The target was methylated-DNA--[protein]-cysteine S-methyltransferase: MNNLRNKVLKLTSGIPKGNITTYKILAEKLGTKAYRAVGTALKNNPTPIIIPCHRVVKSNGELGEFSSKVYKKEDLLREEGIEIKNNRIVDFKEKLYRF

The starting binder was a nanobody, numbered sequentially along its chain: EVQLVESGGGVVQPGGSLRLSCAASGFTFSDHIMSWVRQAPGKGPEWVSSIMDDGELPLYADSVKGRFTISRDNSKNTLYLQMNSLRPEDTALYYCARDFKQLLRLLRGYSSQGTLVTVSS

Predicted complex (target, then binder):
């Protein structure tokens, strides 16, 4: 639904550079357990980078999918000062952003 | 043919206001996200604002939040940028872009006609 997509994208636009959040935290902030729908909204982000969907990762610290074919999610995160090892955020709890 | 024509620029004193327009033709305007990009003399291009195809979720660069308002009228195929409380650093050539692809081209240094905004006392 456009309403859920817009709400997900609006929250995502507020994640600061150098931080990350999770699909679960986004869903909880929106009062929903529809985690798959949150992931789909991020996958269908029409303006990657501008709306920083690369800053949303899995609760276990793994990167997850990314909607851009031009940019790699790990490269964008590293440019923001976030270290990644074995497809997981280093210092995950310290980088975690809650709304 | 696909066309985007920017207008509404001019010379204005600090604290003043201008409203930019971007007239679109040759495509279904309501299907596309739209953006504003600006380029000040001697500087690289800067994303200013974007708005979703249905007019929802306006997004702004931090440098313009609270002063600029992006909007669109899908019945008139027109994108707008209301610029209030203008500052000398807002002086730039302003461009509109259709979708993410054209936005990226402008940010990489491609340029078009644009509309010139000069904020000077």
């Amino acid at each position: 639904m456009n309403n859920l997509r817009n709400k997900v994208l609006k929250l995502t636009s507020g994640i600061p550079k150098g931080n990350i959040t999770t699909y679960k935290i986004l869903a909880e902030k929106l009062g929903t357990k529809a985690y798959r729908a949150v992931g789909t909204a991020l996958k269908n982000n029409p303006t990657p980078i501008i709306i920083p969907c690369h800053r949303v990762v899995k609760s276990n610290g793994e990167l997850g999918e990314f909607s851009s074919k031009v940019y790699k999610k790990e490269d964008l995160l590293r440019e923001e000062g976030i270290e990644i090892k074995n497809n997981r955020i280093v210092d995950f709890k310290e980088k975690l952003y809650r709304f | 043919e696909v066309q985007l024509v920017e207008s509404g620029g001019g010379v204005v004193q600090p604290g003043g206001s201008l409203r930019l327009s971007c007239a679109a033709s040759g495509f279904t305007f309501s299907d596309h996200i739209m953006s504003w990009v600006r380029q000040a003399p001697g500087k690289g291009p800067e994303w200013v604002s974007s708005i979703m195809d249905d007019g929802e979720l306006p997004l702004y660069a931090d440098s313009v939040k609270g002063r600029f308002t992006i909007s669109r009228d899908n019945s008139k195929n027109t994108l707008y940028l209301q610029m209030n409380s203008l500052r000398p650093e807002d002086t730039a050539l302003y461009y509109c872009a259709r979708d993410f692809k054209q936005l990226l081209r402008l940010l990489r240094g491609y340029s078009s006609q644009g509309t010139l905004v000069t904020v000077s006392s």

All structures and outcomes here were computed, and none was verified by experiment.

## Trial 1: Ile33 and Gln102

The binder received phenylalanine in place of Ile33, which touched target Thr47, and proline in place of Gln102, which had no steady partner. On this prediction, the pair would strengthen binding, and the variant became the incumbent, the design to beat.

The pose shifted: Phe33 met target Leu9, Pro46 and Thr47, Pro102 reached target Ile50, and binder Met52 moved from target Pro46 to Asn6, Leu9 and Lys10. Broader nonpolar packing probably helped, though neither substitution was tested alone.

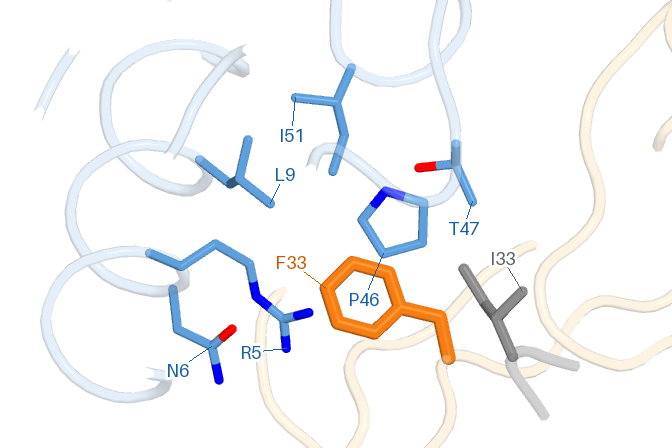
Phenylalanine (orange) in place of Ile33 (gray), with target residues including Leu9, Pro46 and Thr47 (blue). In every panel, a dashed line is a polar contact in that particular model; the text goes by what most predictions agree on, which may be fewer bonds.

## Trial 2: Leu57

Phenylalanine was tried in place of binder Leu57, which lay against target Lys10 and Ser13. In predicted binding, this was a step backward from the incumbent. The ring kept only Lys10, and binder Phe33 lost target Thr47, suggesting an awkward fit among its neighbors at that stage.

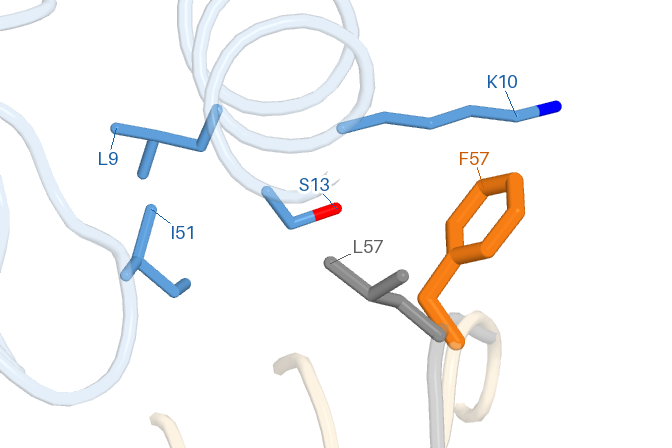
Phenylalanine in place of Leu57, near target Lys10 and Ser13.

## Trial 3: Met52 and Asp99

The binder took glutamate in place of Met52, which touched target Asn6, Leu9 and Lys10, and tyrosine in place of Asp99, which touched target Pro46. Against the incumbent, the variant ranked far lower for predicted binding. No reliable pose emerged. A charge beside Leu9 or crowding at Pro46 could have been responsible.

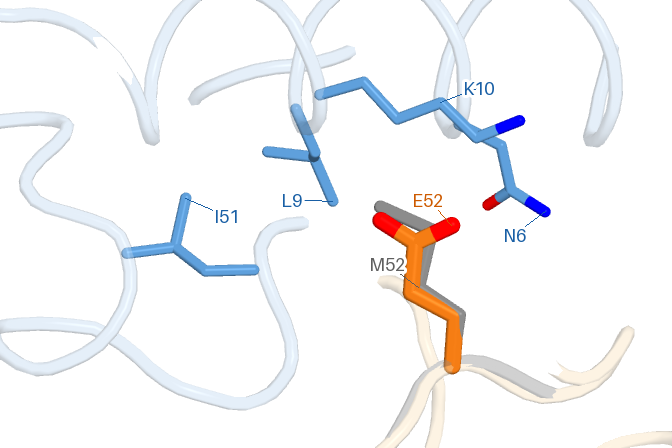
Glutamate in place of Met52, overlaid on the earlier pose near target Asn6, Leu9 and Lys10.

## Trial 4: Leu59

Threonine went in place of binder Leu59, which rested on target Ile51. As modelled, it would make binding much weaker. The binder could not be placed with confidence; perhaps the shorter, more polar side chain covered this nonpolar surface poorly.

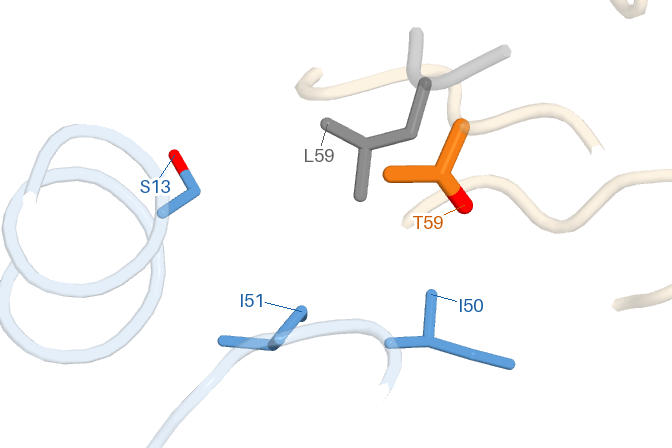
Threonine in place of Leu59, near target Ser13, Ile50 and Ile51.

## Trial 5: Asp53

Glutamate was put in place of binder Asp53, which formed a salt bridge with target Arg5 and a hydrogen bond to target Asn6. For computed binding, this was a large step backward.

The salt bridge survived, but the hydrogen bond disappeared, as did packing elsewhere, including binder Phe33 against target Leu9. Since the charge was unchanged, the extra methylene probably spoiled the geometry.

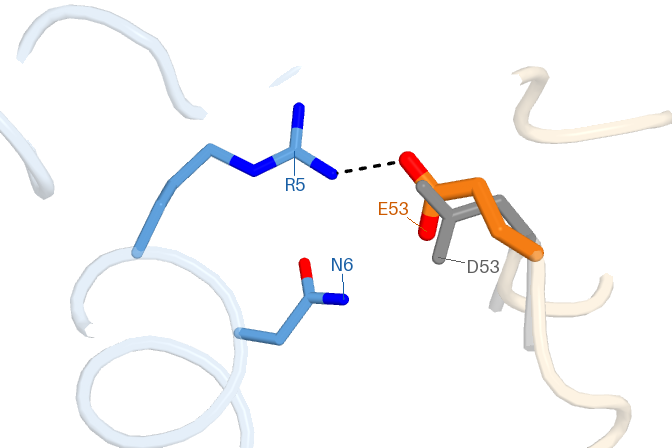
Glutamate in place of Asp53, near target Arg5 and Asn6.

## Trial 6: Ser50

Leucine was tried in place of binder Ser50, which only grazed target Ile50. The variant ranked above the incumbent for predicted binding and replaced it.

Leu50 lay against target Thr47 and Ile50, plausibly filling space that serine had left open. Binder Lys101 gained a hydrogen bond to the backbone of target Pro46, and binder Leu59 traded target Ile51 for Ser13, while some other packing lapsed.

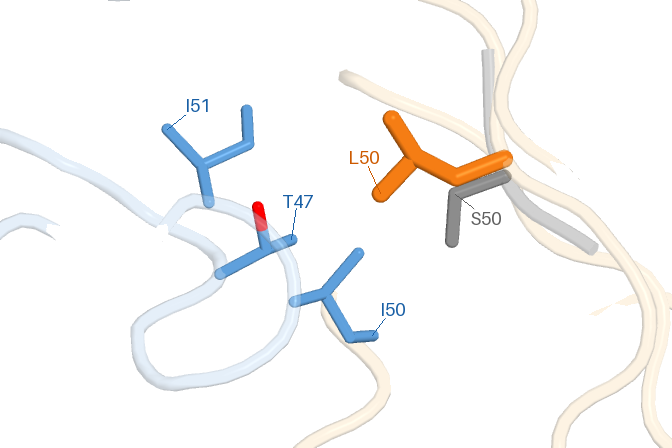
Leucine in place of Ser50, near target Thr47, Ile50 and Ile51.

## Trial 7: Leu57 and Phe100

The binder received tyrosine in place of Leu57, which touched target Lys10 and Ser13, and histidine in place of Phe100, which brushed target Thr47. On this prediction, binding would be about the same, so the incumbent stayed.

Tyr57 met target Asn6, Lys7 and Lys10, while His100 remained marginal. Binder Glu56 lost its salt bridge to target Lys10, and binder Lys101 its hydrogen bond. Gains and losses may have cancelled.

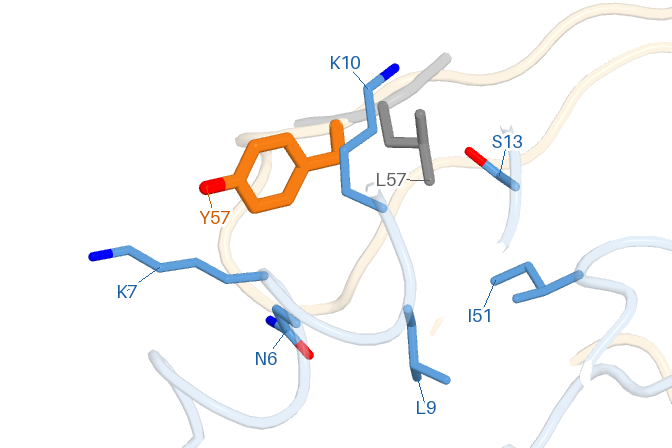
Tyrosine in place of Leu57, near target Asn6, Lys7, Lys10 and Ser13.

## Trial 8: Asp53 and Glu56

Glutamate in place of binder Asp53, the partner of target Arg5 and Asn6, accompanied isoleucine in place of binder Glu56, the partner of target Lys10. In modelled binding, the pair was a major setback.

Glu53 again held Arg5 but lost Asn6, and Ile56 made no lasting contact. Given trial 5, Glu53 alone might have accounted for the decline.

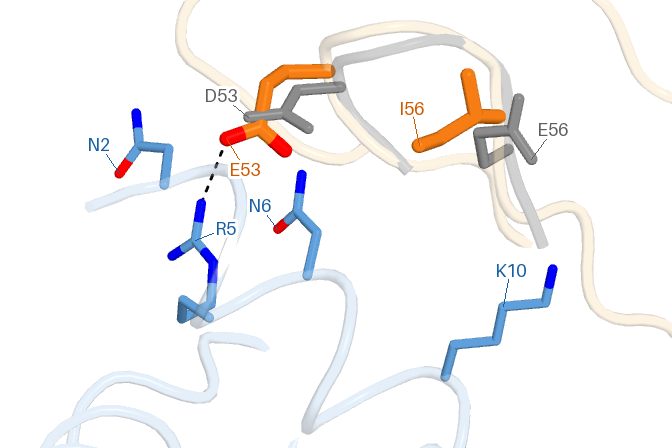
Glutamate in place of Asp53 and isoleucine in place of Glu56, near target Arg5, Asn6 and Lys10.

## Trial 9: Met52 and Lys101

The binder took glutamate in place of Met52, which spanned target Asn6, Leu9 and Lys10, and leucine in place of Lys101, which bonded to the backbone of target Pro46. Predicted binding ranked far below the incumbent's, and the pose was uncertain. Glu52 had now appeared in two large losses, suggesting that charge was unwelcome there, although it was never isolated.

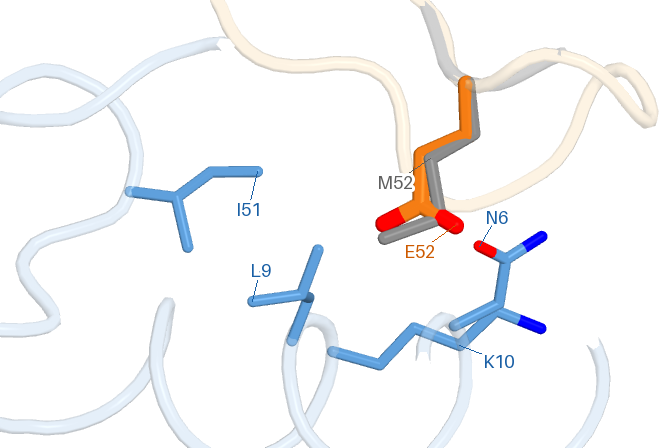
Glutamate in place of Met52, overlaid on the earlier pose near target Leu9, Lys10 and Ile51.

## Trial 10: Pro102 and Leu103

Aspartate went in place of binder Pro102, which touched target Ile50, and glutamate in place of binder Leu103, which touched target Ile49 and Tyr71. As computed, binding would hardly change, and the incumbent was retained.

Asp102 hydrogen-bonded to target Ser68 and lay against target Val70. Glu103 found no steady partner, and binder Lys101 lost its hydrogen bond. The new contacts may have offset those surrendered.

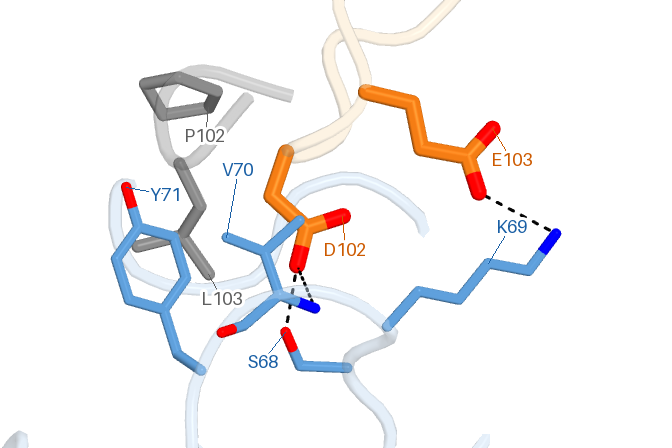
Aspartate in place of Pro102 and glutamate in place of Leu103, near target Ser68, Val70 and Tyr71, with the old binder overlaid on the new pose.

## Trial 11: Phe33 and Met52

The binder received tryptophan in place of Phe33, which by then touched target Arg5, Leu9, Pro46, Thr47 and Ile51, and aspartate in place of Met52, which touched target Asn6, Leu9 and Lys10. In predicted binding, this was a long step backward. No dependable pose remained. An oversized ring, a buried charge or both could have been the cause.

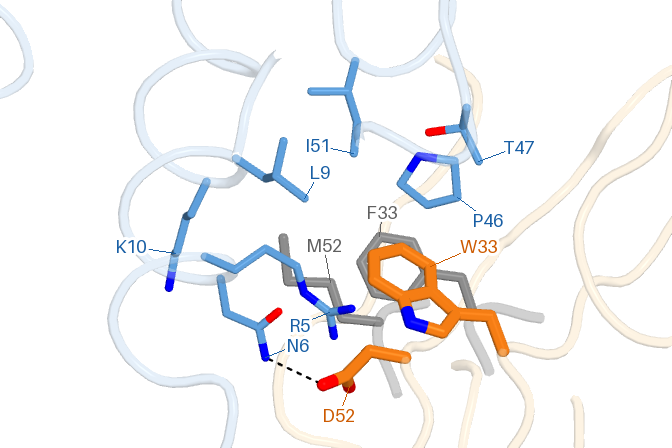
Tryptophan in place of Phe33 and aspartate in place of Met52, near target Leu9, Pro46 and Ile51.

## Trial 12: Phe33 and Leu57

Alanine in place of binder Phe33, which bridged target Leu9 and the Pro46 loop, came with phenylalanine in place of binder Leu57, which touched target Lys10 and Ser13. The variant ranked far below the incumbent for computed binding and had no convincing pose. Alanine probably left a cavity, though Phe57 had also been unfavorable alone.

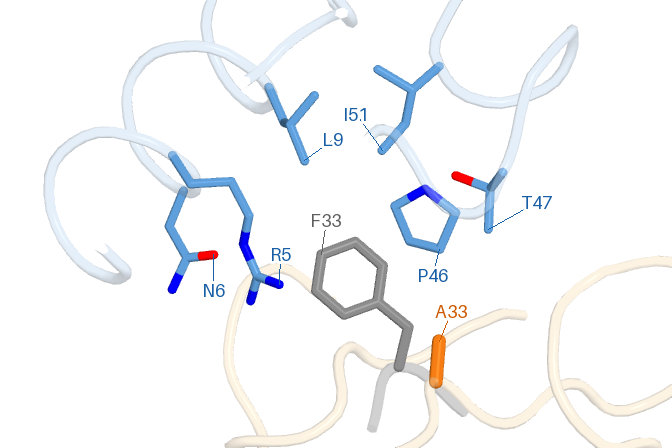
Alanine in place of Phe33, near target Arg5, Leu9, Pro46 and Ile51.

## Trial 13: Asp53 and Leu57

The binder took alanine in place of Asp53, which engaged target Arg5 and Asn6, and methionine in place of Leu57, which touched target Lys10 and Ser13. On this prediction, binding would be far weaker. The pose was unresolved. Alanine could supply neither of aspartate's polar bonds, a likely cost, but methionine's share remained unknown.

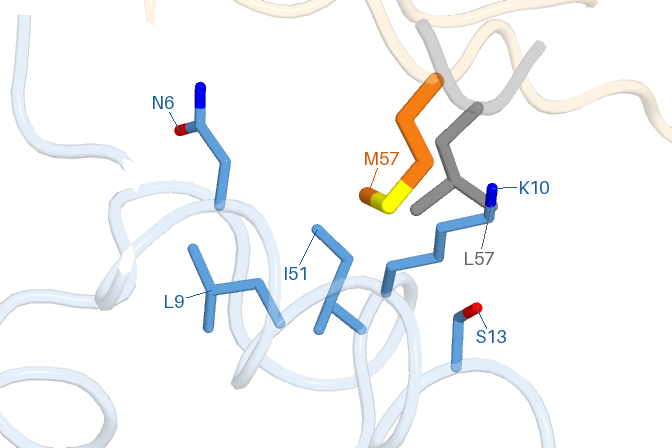
Methionine in place of Leu57, near target Lys10 and Ser13.

## Trial 14: Leu50 and Glu56

Aspartate went in place of binder Leu50, which covered target Thr47 and Ile50, and lysine in place of binder Glu56, which paired with target Lys10. For modelled binding, this was a heavy loss, with no trustworthy pose. Plausible causes were a carboxylate against nonpolar surface and repulsion between the lysines.

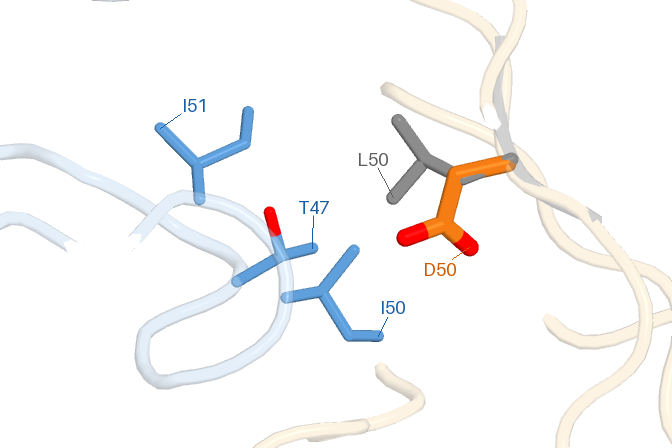
Aspartate in place of Leu50, overlaid on the earlier pose near target Thr47, Ile50 and Ile51.

## Trial 15: Lys101

Valine was tried in place of binder Lys101, which hydrogen-bonded to the backbone of target Pro46. Against the incumbent, it ranked far lower for predicted binding.

Val101 made no steady contact, binder Asp54 lost its hydrogen bond to target Asn6, and binder Leu103 left target Ile49. Trials 7 and 10 had lost the Pro46 bond without evident cost, so the short, branched valine may also have disturbed the binder's loop.

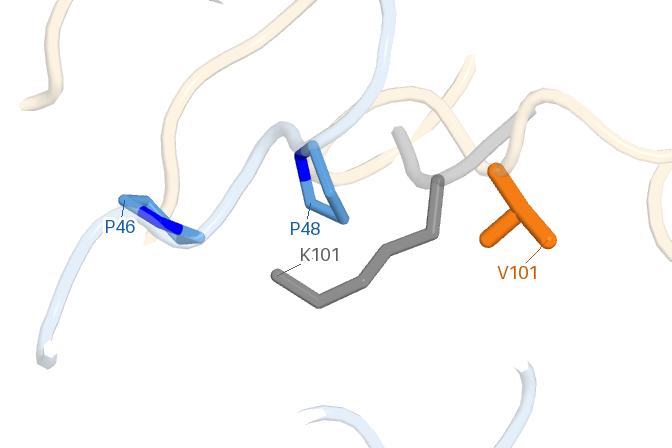
Valine in place of Lys101, near target Pro46 and Pro48.

## Trial 16: Arg105

Proline was put in place of binder Arg105, which had no lasting contact with the target. As modelled, it would make binding stronger, and the variant became the incumbent.

Pro105 also lacked a steady partner. Binder Lys101 gained target Pro48 while binder Leu103 lost target Ile49, an exchange that did not explain the result. Proline may have stiffened the loop in a useful shape.

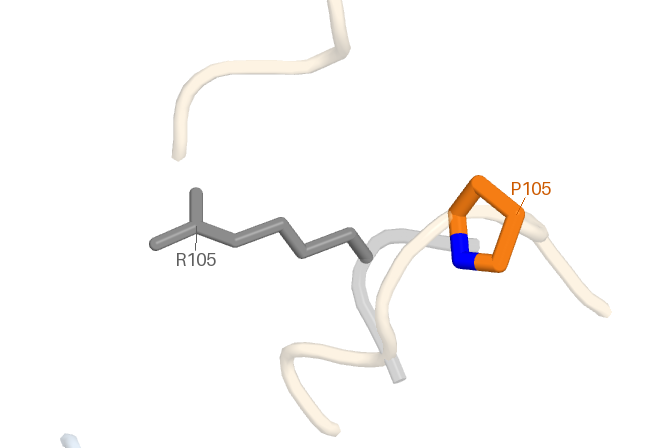
Proline in place of Arg105, with the old binder overlaid on the new pose and no target residue close enough to draw.

## Trial 17: Met52 and Leu57

The binder received phenylalanine in place of both Met52, which touched target Asn6, Leu9 and Lys10, and Leu57, which touched target Lys10 and Ser13. In predicted binding, the pair improved on the incumbent and was kept.

Phe52 retained methionine's partners and added target Ile51, while Phe57 held only Lys10 and some neighboring contacts lapsed. Because Phe57 alone had been unfavorable in an earlier design, Phe52 may have driven the gain, or the rings may have fitted better together.

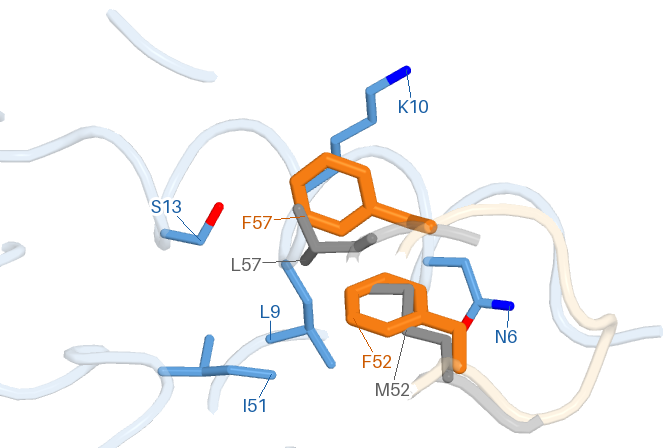
Phenylalanine in place of both Met52 and Leu57, near target Asn6, Leu9, Lys10 and Ile51.

## What the predictions favored

The best design came from trial 17 and carried the substitutions to Phe33, Leu50, Phe52, Phe57, Pro102 and Pro105: EVQLVESGGGVVQPGGSLRLSCAASGFTFSDHFMSWVRQAPGKGPEWVSLIFDDGEFPLYADSVKGRFTISRDNSKNTLYLQMNSLRPEDTALYYCARDFKPLLPLLRGYSSQGTLVTVSS

It ranked far above the starting binder for predicted binding, with a confidently modelled interface.

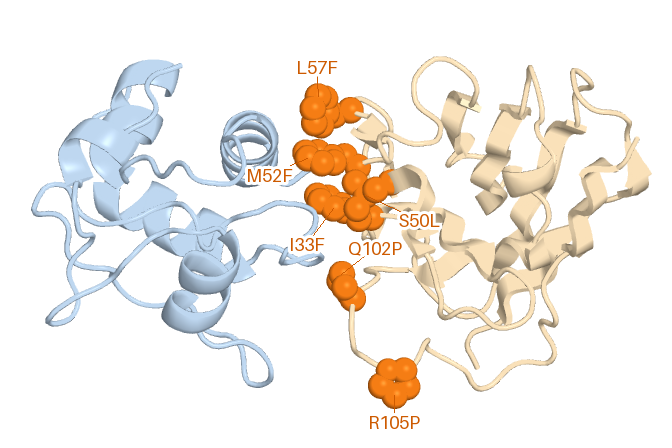
The final complex, with the target pale blue, the binder pale orange and the substituted side chains as orange spheres.

The predictions favored a nonpolar binder surface spanning the target's helix at Leu9 and its loop from Pro46 to Ile51. Binder Phe33 and Phe52 bridged the two, supported by bulky, nonpolar Trp47, Leu50 and Leu59. Beside them, binder position 53 called for aspartate, which engaged both target Arg5 and Asn6. In the binder's own loop, lysine was preferred at 101 and proline at 105, whereas 102 and 103 tolerated an acidic pair. A ring at binder position 57 was acceptable only alongside another substitution.

The predictions argued against lengthening binder Asp53, or using threonine at 59 or valine at 101. Less certainly, because these came only in paired substitutions, they also disfavored acids at 50 and 52, alanine at 53, lysine at 56, and either shrinking or enlarging Phe33.